The target was biotin carboxyl carrier protein from Pectinatus, possibly a single domain of it.

Target sequence: MRKNIYWIVLLCMMMVIGIYQQASAQSVINEKTILSGKVSWTIQPGIMVKQGSALVNIATLTGEITACRASADGIVQEVLVHPGDNIGNGQIVVKIIRE

Starting antibody Fv, with the heavy chain (HC) and light chain (LC) each numbered sequentially: VH: QVQLVESGGGLVKPGGSLRLSCAASGFTFSDFPMNWVRQAPGKGLEWVGRIKSKADGYTTDHAAPVKGRFAISRDDSENTLYLQMNSLKTEDTAVYYCTTYLLETDSGELEEKDVWGQGTMVTVSS VL: DIQMTQSPSSLSASVGDRVTITCRAGQSVNSLLNWYQQKPGKAPKLLIYAADTLFSGVPSRFSGSGSGTDFTLTISSLQREDFATYYCQQSKSLYSFGGGTKVEIK

Modelled complex:
């Protein structure tokens, strides 16, 4: 009975260590806008994205255009801008956690 | 110099047909969607329809009053936009404009241009 | 498809007056609202897009405000060249124009 408990604890610790190592290998990517403009839409934090997914759109004469796309697969950690904000080319607008 | 020139307007009887053309110059025509907008004499502006660029599959959209009667097409090799108008009604009497909005990127800044032709008059009357 | 109601349909004003024109959308267009100026016998010219963004080359006396369904074009000090008809246009769902506001000399 006591050996079974140690084996269960060891398995749980190995699973926790594996989860920790996987999490510590993740990196935060600062996603920059490639266009200046007025923000018309942003992605929400916590959304899973793939490379090329739209993160921030800006307003144009005909509606909107995507100014920032995810550079890698990941999860949106933080959105630094809001609809109505003016953003400049090269400004960091979203942070994602790389998968 | 960016330019749009409409042609093909004239007098036509109700139930008739007419084809308008819009010649484009001074920009890469195939890259941009094109619109038709009309204005009845002494009245306001009315959007008629749009055709998307080659990259967006040349899809078209029309305003409700003209849907099923008007067809928009384009010939990118001739830099020309068309409006085929069928089953014409007296309420279709208007000046017809072709228009587009040009987008260019310069160092991460959008450069936008509002481009309109001078219009061509269509009169639908008995 | 989205109904655009513009008011007033006409107004009379003097040079130097502040002019306010309103536009109401039948449903939210967010900030995707443009303003045009048209003089007799000429094609319309864009003044403002995205509700409040001044188009290149447009004088700073023009300003726009609003979001959702209610929008305003303001001319802070009317000039002689500003006597024209003004149209709002939504770009959220296809396109539609307001009925226009004619600004005339008092």
């Amino acid at each position: 009975m006591r050996k079974n408990i140690y084996w269960i604890v060891l398995l749980c610790m190995m699973m926790v260590i594996g989860i920790y190592q996987q999490a510590s290998a993740q990196s935060v990517i600062n996603e920059k806008t490639i266009l200046s403009g007025k923000v018309s839409w942003t992605i929400q934090p916590g959304i899973m994205v793939k490379q090329g997914s739209a993160l921030v759109n800006i307003a144009t004469l005909t509606g909107e255009i995507t100014a920032c796309r995810a550079s890698a697969d990941g999860i949106v950690q933080e959105v630094l801008v809001h609809p109505g904000d003016n953003i400049g080319n090269g400004q960091i607008v979203v942070k994602i956690i790389r998968e | 110099q960016v330019q749009l020139v409409e042609s093909g307007g004239g007098l036509v009887k109700p139930g008739g047909s007419l084809r308008l053309s819009c010649a484009a110059s001074g920009f890469t025509f195939s890259d941009f969607p094109m619109n038709w907008v009309r204005q009845a004499p002494g009245k306001g502006l009315e959007w008629v329809g749009r055709i998307k660029s080659k990259a967006d599959g040349y899809t078209t959209d029309h305003a409700a009053p003209v849907k099923g009667r008007f067809a928009i097409s384009r010939d990118d090799s001739e830099n020309t936009l068309y409006l085929q108008m069928n089953s014409l009604k007296t309420e279709d009497t208007a000046v017809y404009y072709c228009t587009t909005y040009l987008l260019e990127t310069d160092s991460g800044e959008l450069e936008e241009k509002d481009v309109w032709g001078q219009g061509t008059m269509v009169t639908v009357s008995s | 498809d989205i109904q655009m109601t513009q008011s007033p349909s006409s107004l009379s004003a003097s040079v130097g007056d502040r002019v306010t024109i309103t536009c109401r959308a039948g449903q939210s267009v967010n900030s995707l609202l443009n303003w045009y100026q048209q003089k007799p016998g000429k094609a319309p010219k864009l003044l403002i897009y995205a509700a409040d963004t001044l188009f290149s080359g447009v004088p700073s006396r023009f300003s726009g405000s609003g979001s959702g369904t209610d929008f305003t074009l303001t001319i802070s000090s009317l000039q002689r060249e500003d006597f024209a008809t003004y149209y709002c246009q939504q770009s959220k769902s296809l396109y539609s124009f307001g009925g226009g506001t004619k600004v005339e000399i008092k």

No experimental data stand behind the structures or binding outcomes described here; all are computed predictions.

In trial 1, incorporating LC Y95A into the starting design was predicted to reduce affinity. The CDR-L3 tyrosine had only grazed target T62, yet the alanine variant could not be placed on the target with confidence. So slight a contact did not explain the loss, although the ring may have supported neighbouring loops.

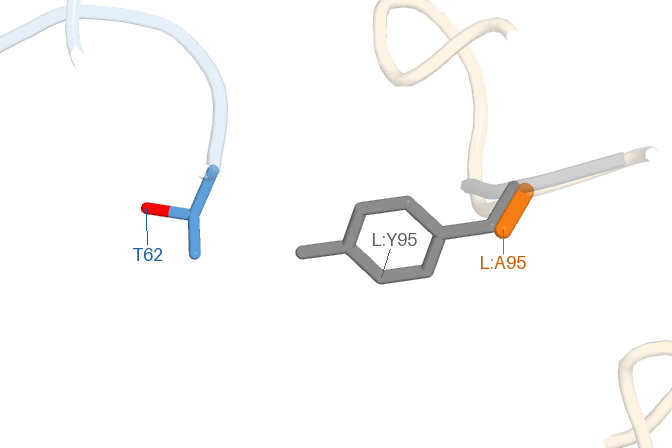
LC Y95A overlaid on the earlier design's pose near target T62, with the old side chain in gray, the new one in orange and target residues in blue. Each close-up shows one of several predicted models, with close polar atoms joined by dashes; only those that persist from model to model count as bonds in the text.

Trial 2 indicated that, should LC Y49L be adopted, the target would be held more weakly. This framework tyrosine had rested against target loop residues T60 and L61, and no reliable pose emerged with leucine. A branched aliphatic side chain may have been a poor replacement for the broad, flat ring.

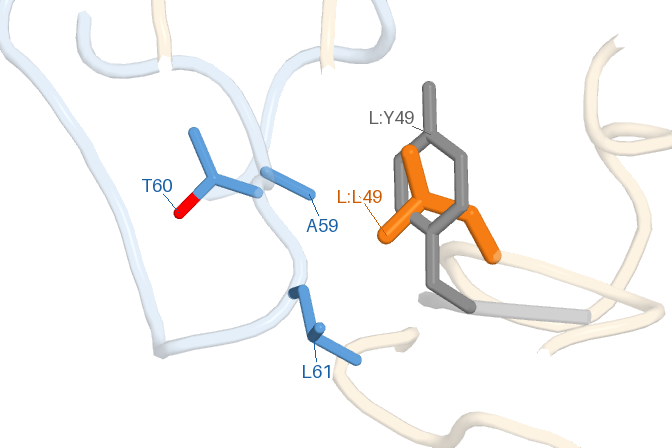
LC Y49L beside target A59, T60 and L61.

In trial 3, LC D52Q made predicted binding weaker. The CDR-L2 aspartate had formed a salt bridge with K38 on a target strand. Neutral glutamine could not retain that charge pairing, but the variant's pose was too uncertain to establish this as the cause.

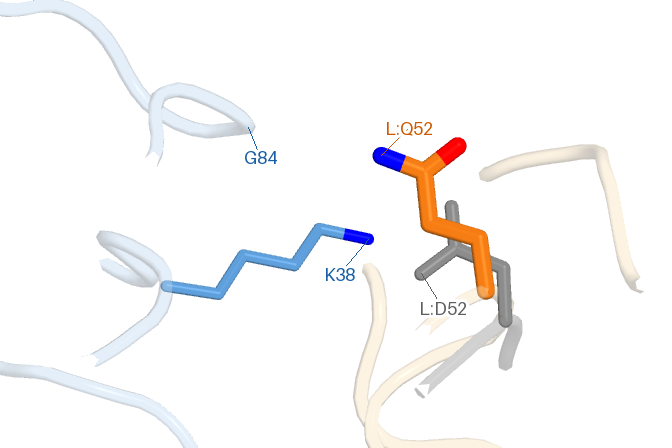
LC D52Q with target K38 and G84.

In the HC L110F variant of trial 4, the modelled interaction with the target was weakened. The CDR-H3 leucine had nestled against target L35 and I58, whereas the phenylalanine variant had no dependable pose. Both residues are hydrophobic, so the rigid ring's size or shape was the likelier difficulty.

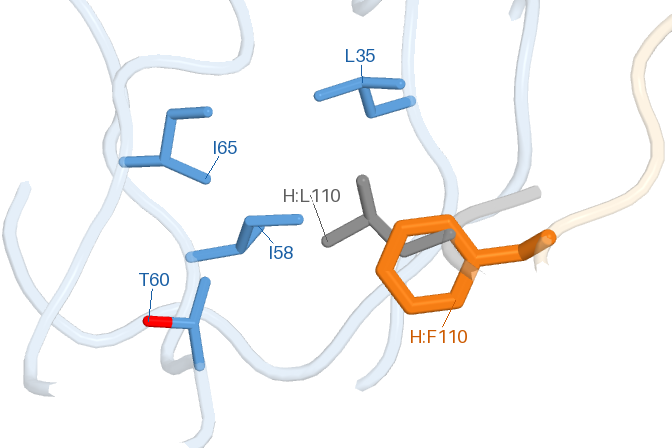
HC L110F overlaid on the earlier design's pose, with target L35, I58, T60 and I65.

Trial 5 suggested that if HC K113I were made, binding would probably be about the same. Lysine and isoleucine alike only brushed target L61, so this CDR-H3 position seemed too peripheral for added hydrophobicity to matter. The substitution was not kept.

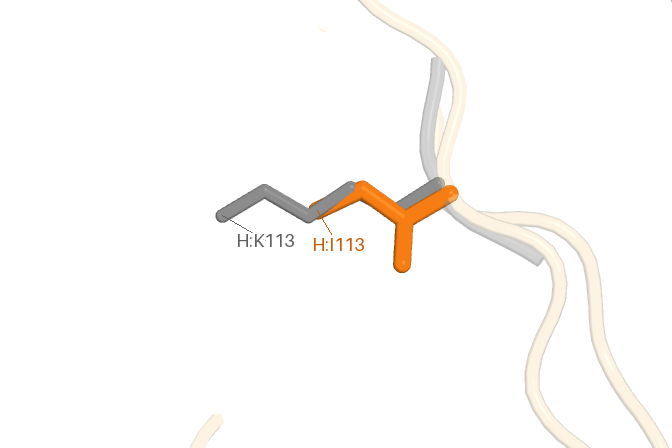
HC K113I, with no target residue close enough to be drawn.

In trial 6, incorporating HC L110S was predicted to lower affinity, and the complex could not be modelled confidently. Small, polar serine presumably left uncovered the hydrophobic surface of target L35 and I58 that leucine had occupied. The starting sequence remained the best design so far.

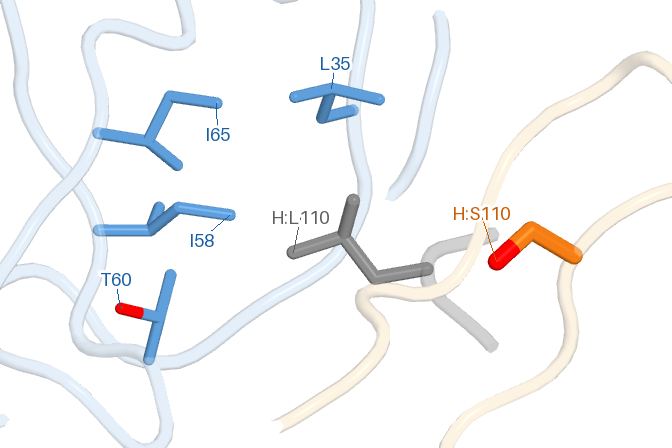
HC L110S superimposed on the earlier design's pose, with target L35, I58, T60 and I65.

Trial 7 predicted that, should HC E112M be adopted, the target would be held more tightly. The CDR-H3 glutamate had lain against target T60 and L61 and hydrogen-bonded to the L61 backbone. Methionine kept the packing without the bond, while LC L32 gained contact with target E64 and LC N34 with target L61. Avoiding a partly buried charge plausibly outweighed the lost bond. The substitution was carried forward.

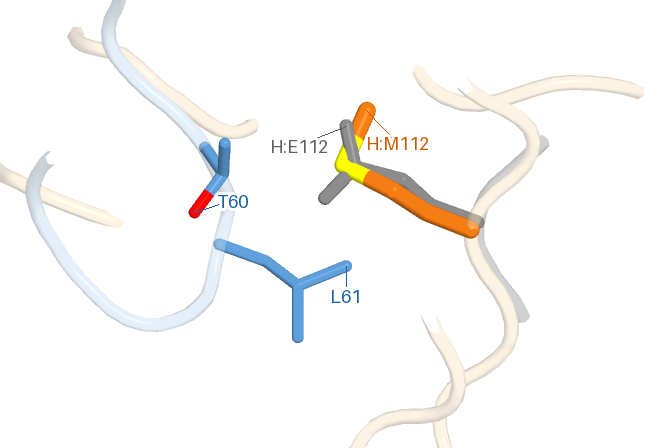
HC E112M beside target T60 and L61.

In trial 8, LC S91T made computed binding stronger. The CDR-L3 serine had hydrogen-bonded to the backbone of target G63; threonine instead packed against target T62. Packing was lost between LC N34 and target L61, and between LC Y95 and target T62. The added methyl group may have improved the local fit enough to compensate. This substitution joined HC E112M in the best design so far.

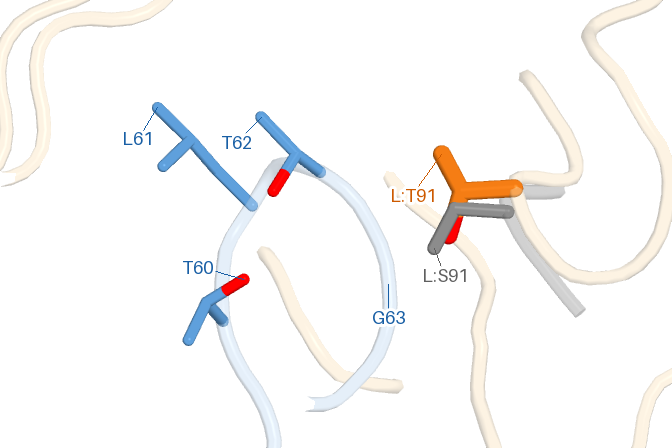
LC S91T with target T60, L61, T62 and G63.

In the LC S93T variant of trial 9, the predicted interaction was essentially preserved. Neither serine nor threonine made lasting contact with the target from this CDR-L3 position, so the extra methyl group apparently had nothing to engage. Serine was retained.

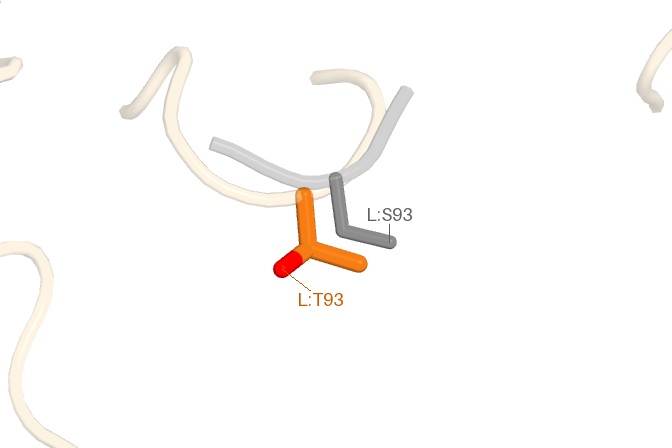
LC S93T, with no target residue near enough to be shown.

Trial 10 indicated that if HC L110Y were made, binding would probably be severely compromised. In the best design so far, leucine contacted target L35 and I65; tyrosine contacted L35 and I58 instead. That shift alone hardly explained so large a loss, but together with the phenylalanine result it suggested that an aromatic ring fitted this aliphatic patch poorly.

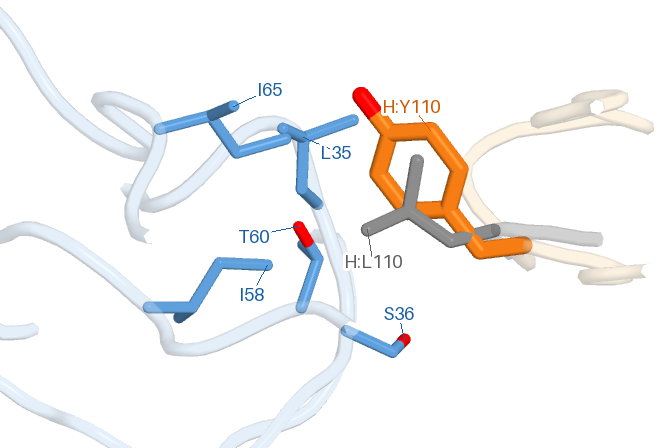
HC L110Y among target L35, S36, I58, T60 and I65.

In trial 11, incorporating HC L103P was predicted to reduce affinity sharply. The leucine had packed against target L61, and the proline variant yielded no trustworthy pose. Proline shortens the side chain, restricts the backbone and removes an amide hydrogen, so it may have distorted CDR-H3 as well as sacrificing the contact.

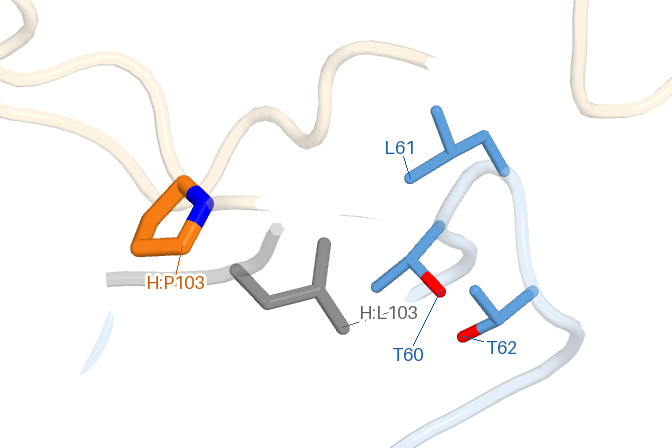
HC L103P overlaid on the earlier design's pose, with target T60, L61 and T62.

Trial 12 predicted that, should LC N34L be adopted, the target would be gripped more tightly. The CDR-L1 asparagine had hydrogen-bonded to the backbone of target L61, whereas leucine packed against that residue. LC F55 also came to touch target L61, HC L110 regained target I58, and LC T91 formed a hydrogen bond to the target T62 backbone. HC S107 lost its backbone hydrogen bond to target N89. As with HC E112M, a more hydrophobic setting for target L61 appeared to be worth more than a polar contact. LC N34L was carried forward with the two earlier substitutions.

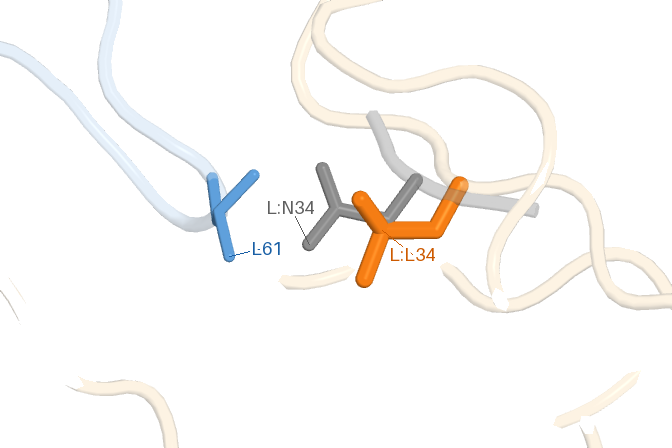
LC N34L beside target L61.

In trial 13, LC D52N made predicted binding no different, and it was not kept. The salt bridge to target K38 became a hydrogen bond, suggesting that a neutral partner sufficed for the lysine in this design.

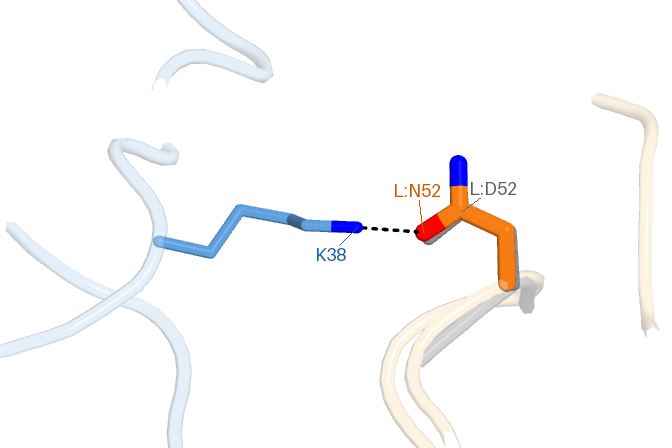
LC D52N beside target K38.

When trial 14 revisited the LC D52Q variant, now on the best design so far, the modelled interaction was preserved. Glutamine made only a glancing contact with target K38 in place of the salt bridge. The contrast with trial 3 suggested that the intervening substitutions had made the interface less dependent on this position. Aspartate nevertheless stayed.

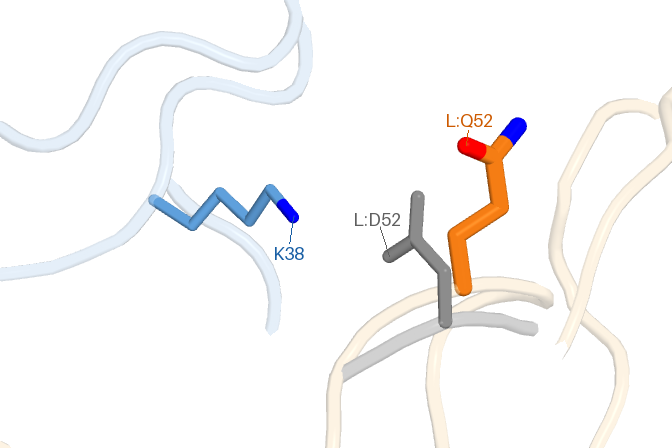
LC D52Q beside target K38.

Trial 15 suggested that if HC L110H were made, binding would probably be greatly impaired. Leucine had by then engaged target L35, I58 and I65 together. Histidine gave up that packing and hydrogen-bonded to the backbone of target S36, apparently a poor exchange. Its polar ring, like the other replacements tried here, seemed unable to match leucine's fit.

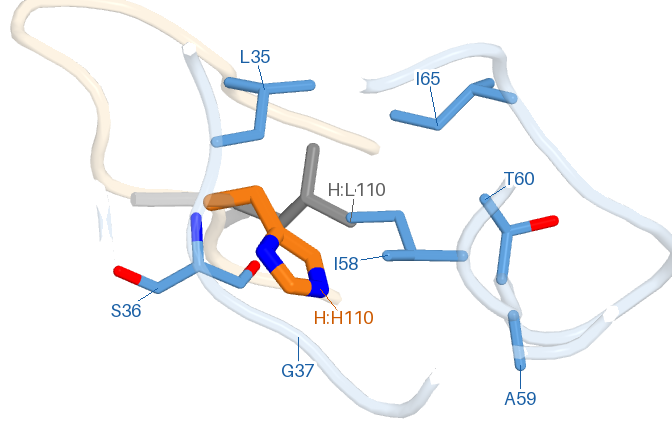
HC L110H with nearby target residues, including L35, S36, I58 and I65.

In trial 16, incorporating LC Y49F was predicted to leave affinity about unchanged. Phenylalanine covered target A59, T60 and L61 just as tyrosine had. Taken with the leucine result, this implied that the ring mattered and the hydroxyl was dispensable. Tyrosine was retained.

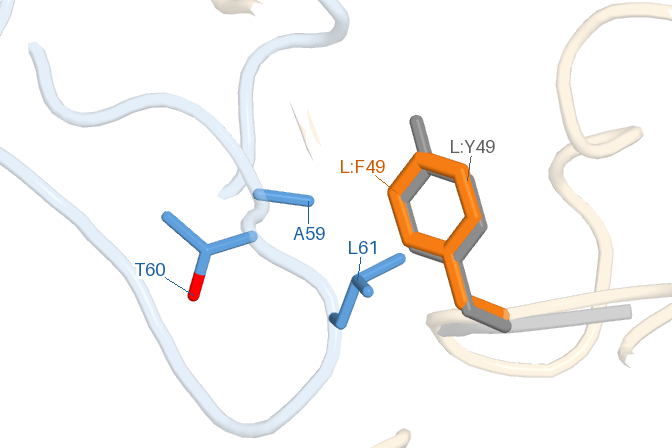
LC Y49F against target A59, T60 and L61.

Trial 17 indicated that, should LC T91I be adopted, the target would be held far more weakly. Isoleucine still packed against target T62 but lacked the hydroxyl for threonine's hydrogen bond to that residue's backbone. HC L110 also moved off target L35 and I58 and onto T60. The missing hydroxyl and added bulk may together have shifted the binder out of register.

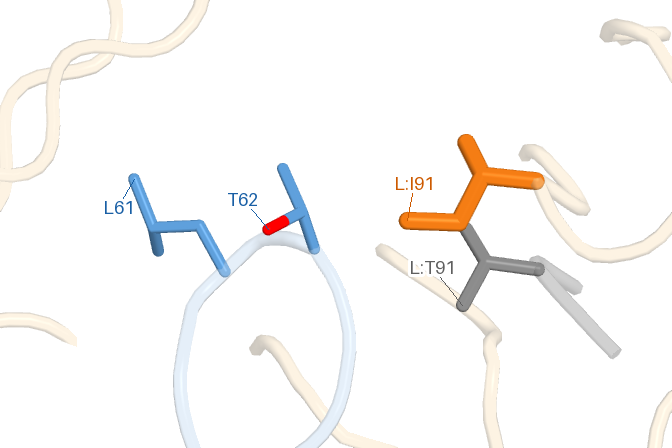
LC T91I with target L61 and T62.

In trial 18, LC Y49R made computed binding much weaker. Tyrosine had lain across target A59, T60 and L61, and with arginine no convincing pose was found. A flexible, charged side chain was presumably ill suited to a largely nonpolar surface that had accepted either aromatic residue.

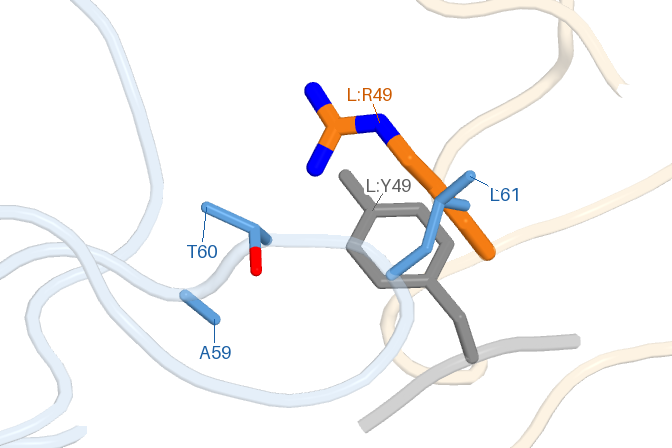
LC Y49R near target A59, T60 and L61.

The best design overall came from trial 12 and combined HC E112M with LC N34L/S91T. It was predicted to bind far better than the starting design, although confidence in its modelled interface was only moderate.

Final design: VH: QVQLVESGGGLVKPGGSLRLSCAASGFTFSDFPMNWVRQAPGKGLEWVGRIKSKADGYTTDHAAPVKGRFAISRDDSENTLYLQMNSLKTEDTAVYYCTTYLLETDSGELEMKDVWGQGTMVTVSS VL: DIQMTQSPSSLSASVGDRVTITCRAGQSVNSLLLWYQQKPGKAPKLLIYAADTLFSGVPSRFSGSGSGTDFTLTISSLQREDFATYYCQQTKSLYSFGGGTKVEIK

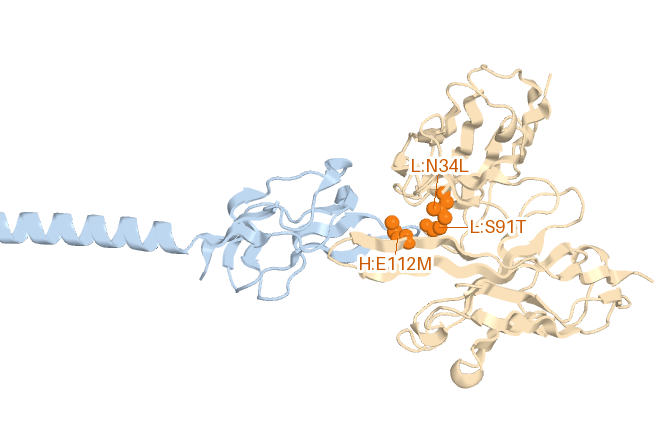
The whole final complex, with the target in pale blue, the binder in pale orange and the side chains that differ from the start as orange spheres.

Overall, the predictions favored a hydrophobic enclosure for the target loop around L61. HC Y101, HC M112, LC L34, LC L46, LC Y49 and LC F55 surrounded that residue, with HC L103 against neighbouring target T60. Nonpolar side chains were preferred at HC 112 and LC 34, even at the cost of hydrogen bonds to the target backbone. LC 49 called for an aromatic ring, and LC 91 for a small hydroxyl-bearing residue, with threonine best able to combine packing and hydrogen bonding at target T62. On the patch formed by target L35, I58 and I65, leucine at HC 110 outperformed every alternative tried.

Among the modelled polar contacts, HC G108 and HC E109 hydrogen-bonded to target S36 in both the starting and final designs, although neither was varied. Target K38 paired with LC D52 and LC T53, and the salt bridge appeared dispensable in the improved design. The substitutions at HC 113 and LC 93 offered no predicted gain. The predictions argued against rings or serine at HC 110, proline at HC 103, leucine or arginine at LC 49, isoleucine at LC 91 and, at least in the starting design, alanine at LC 95 or glutamine at LC 52.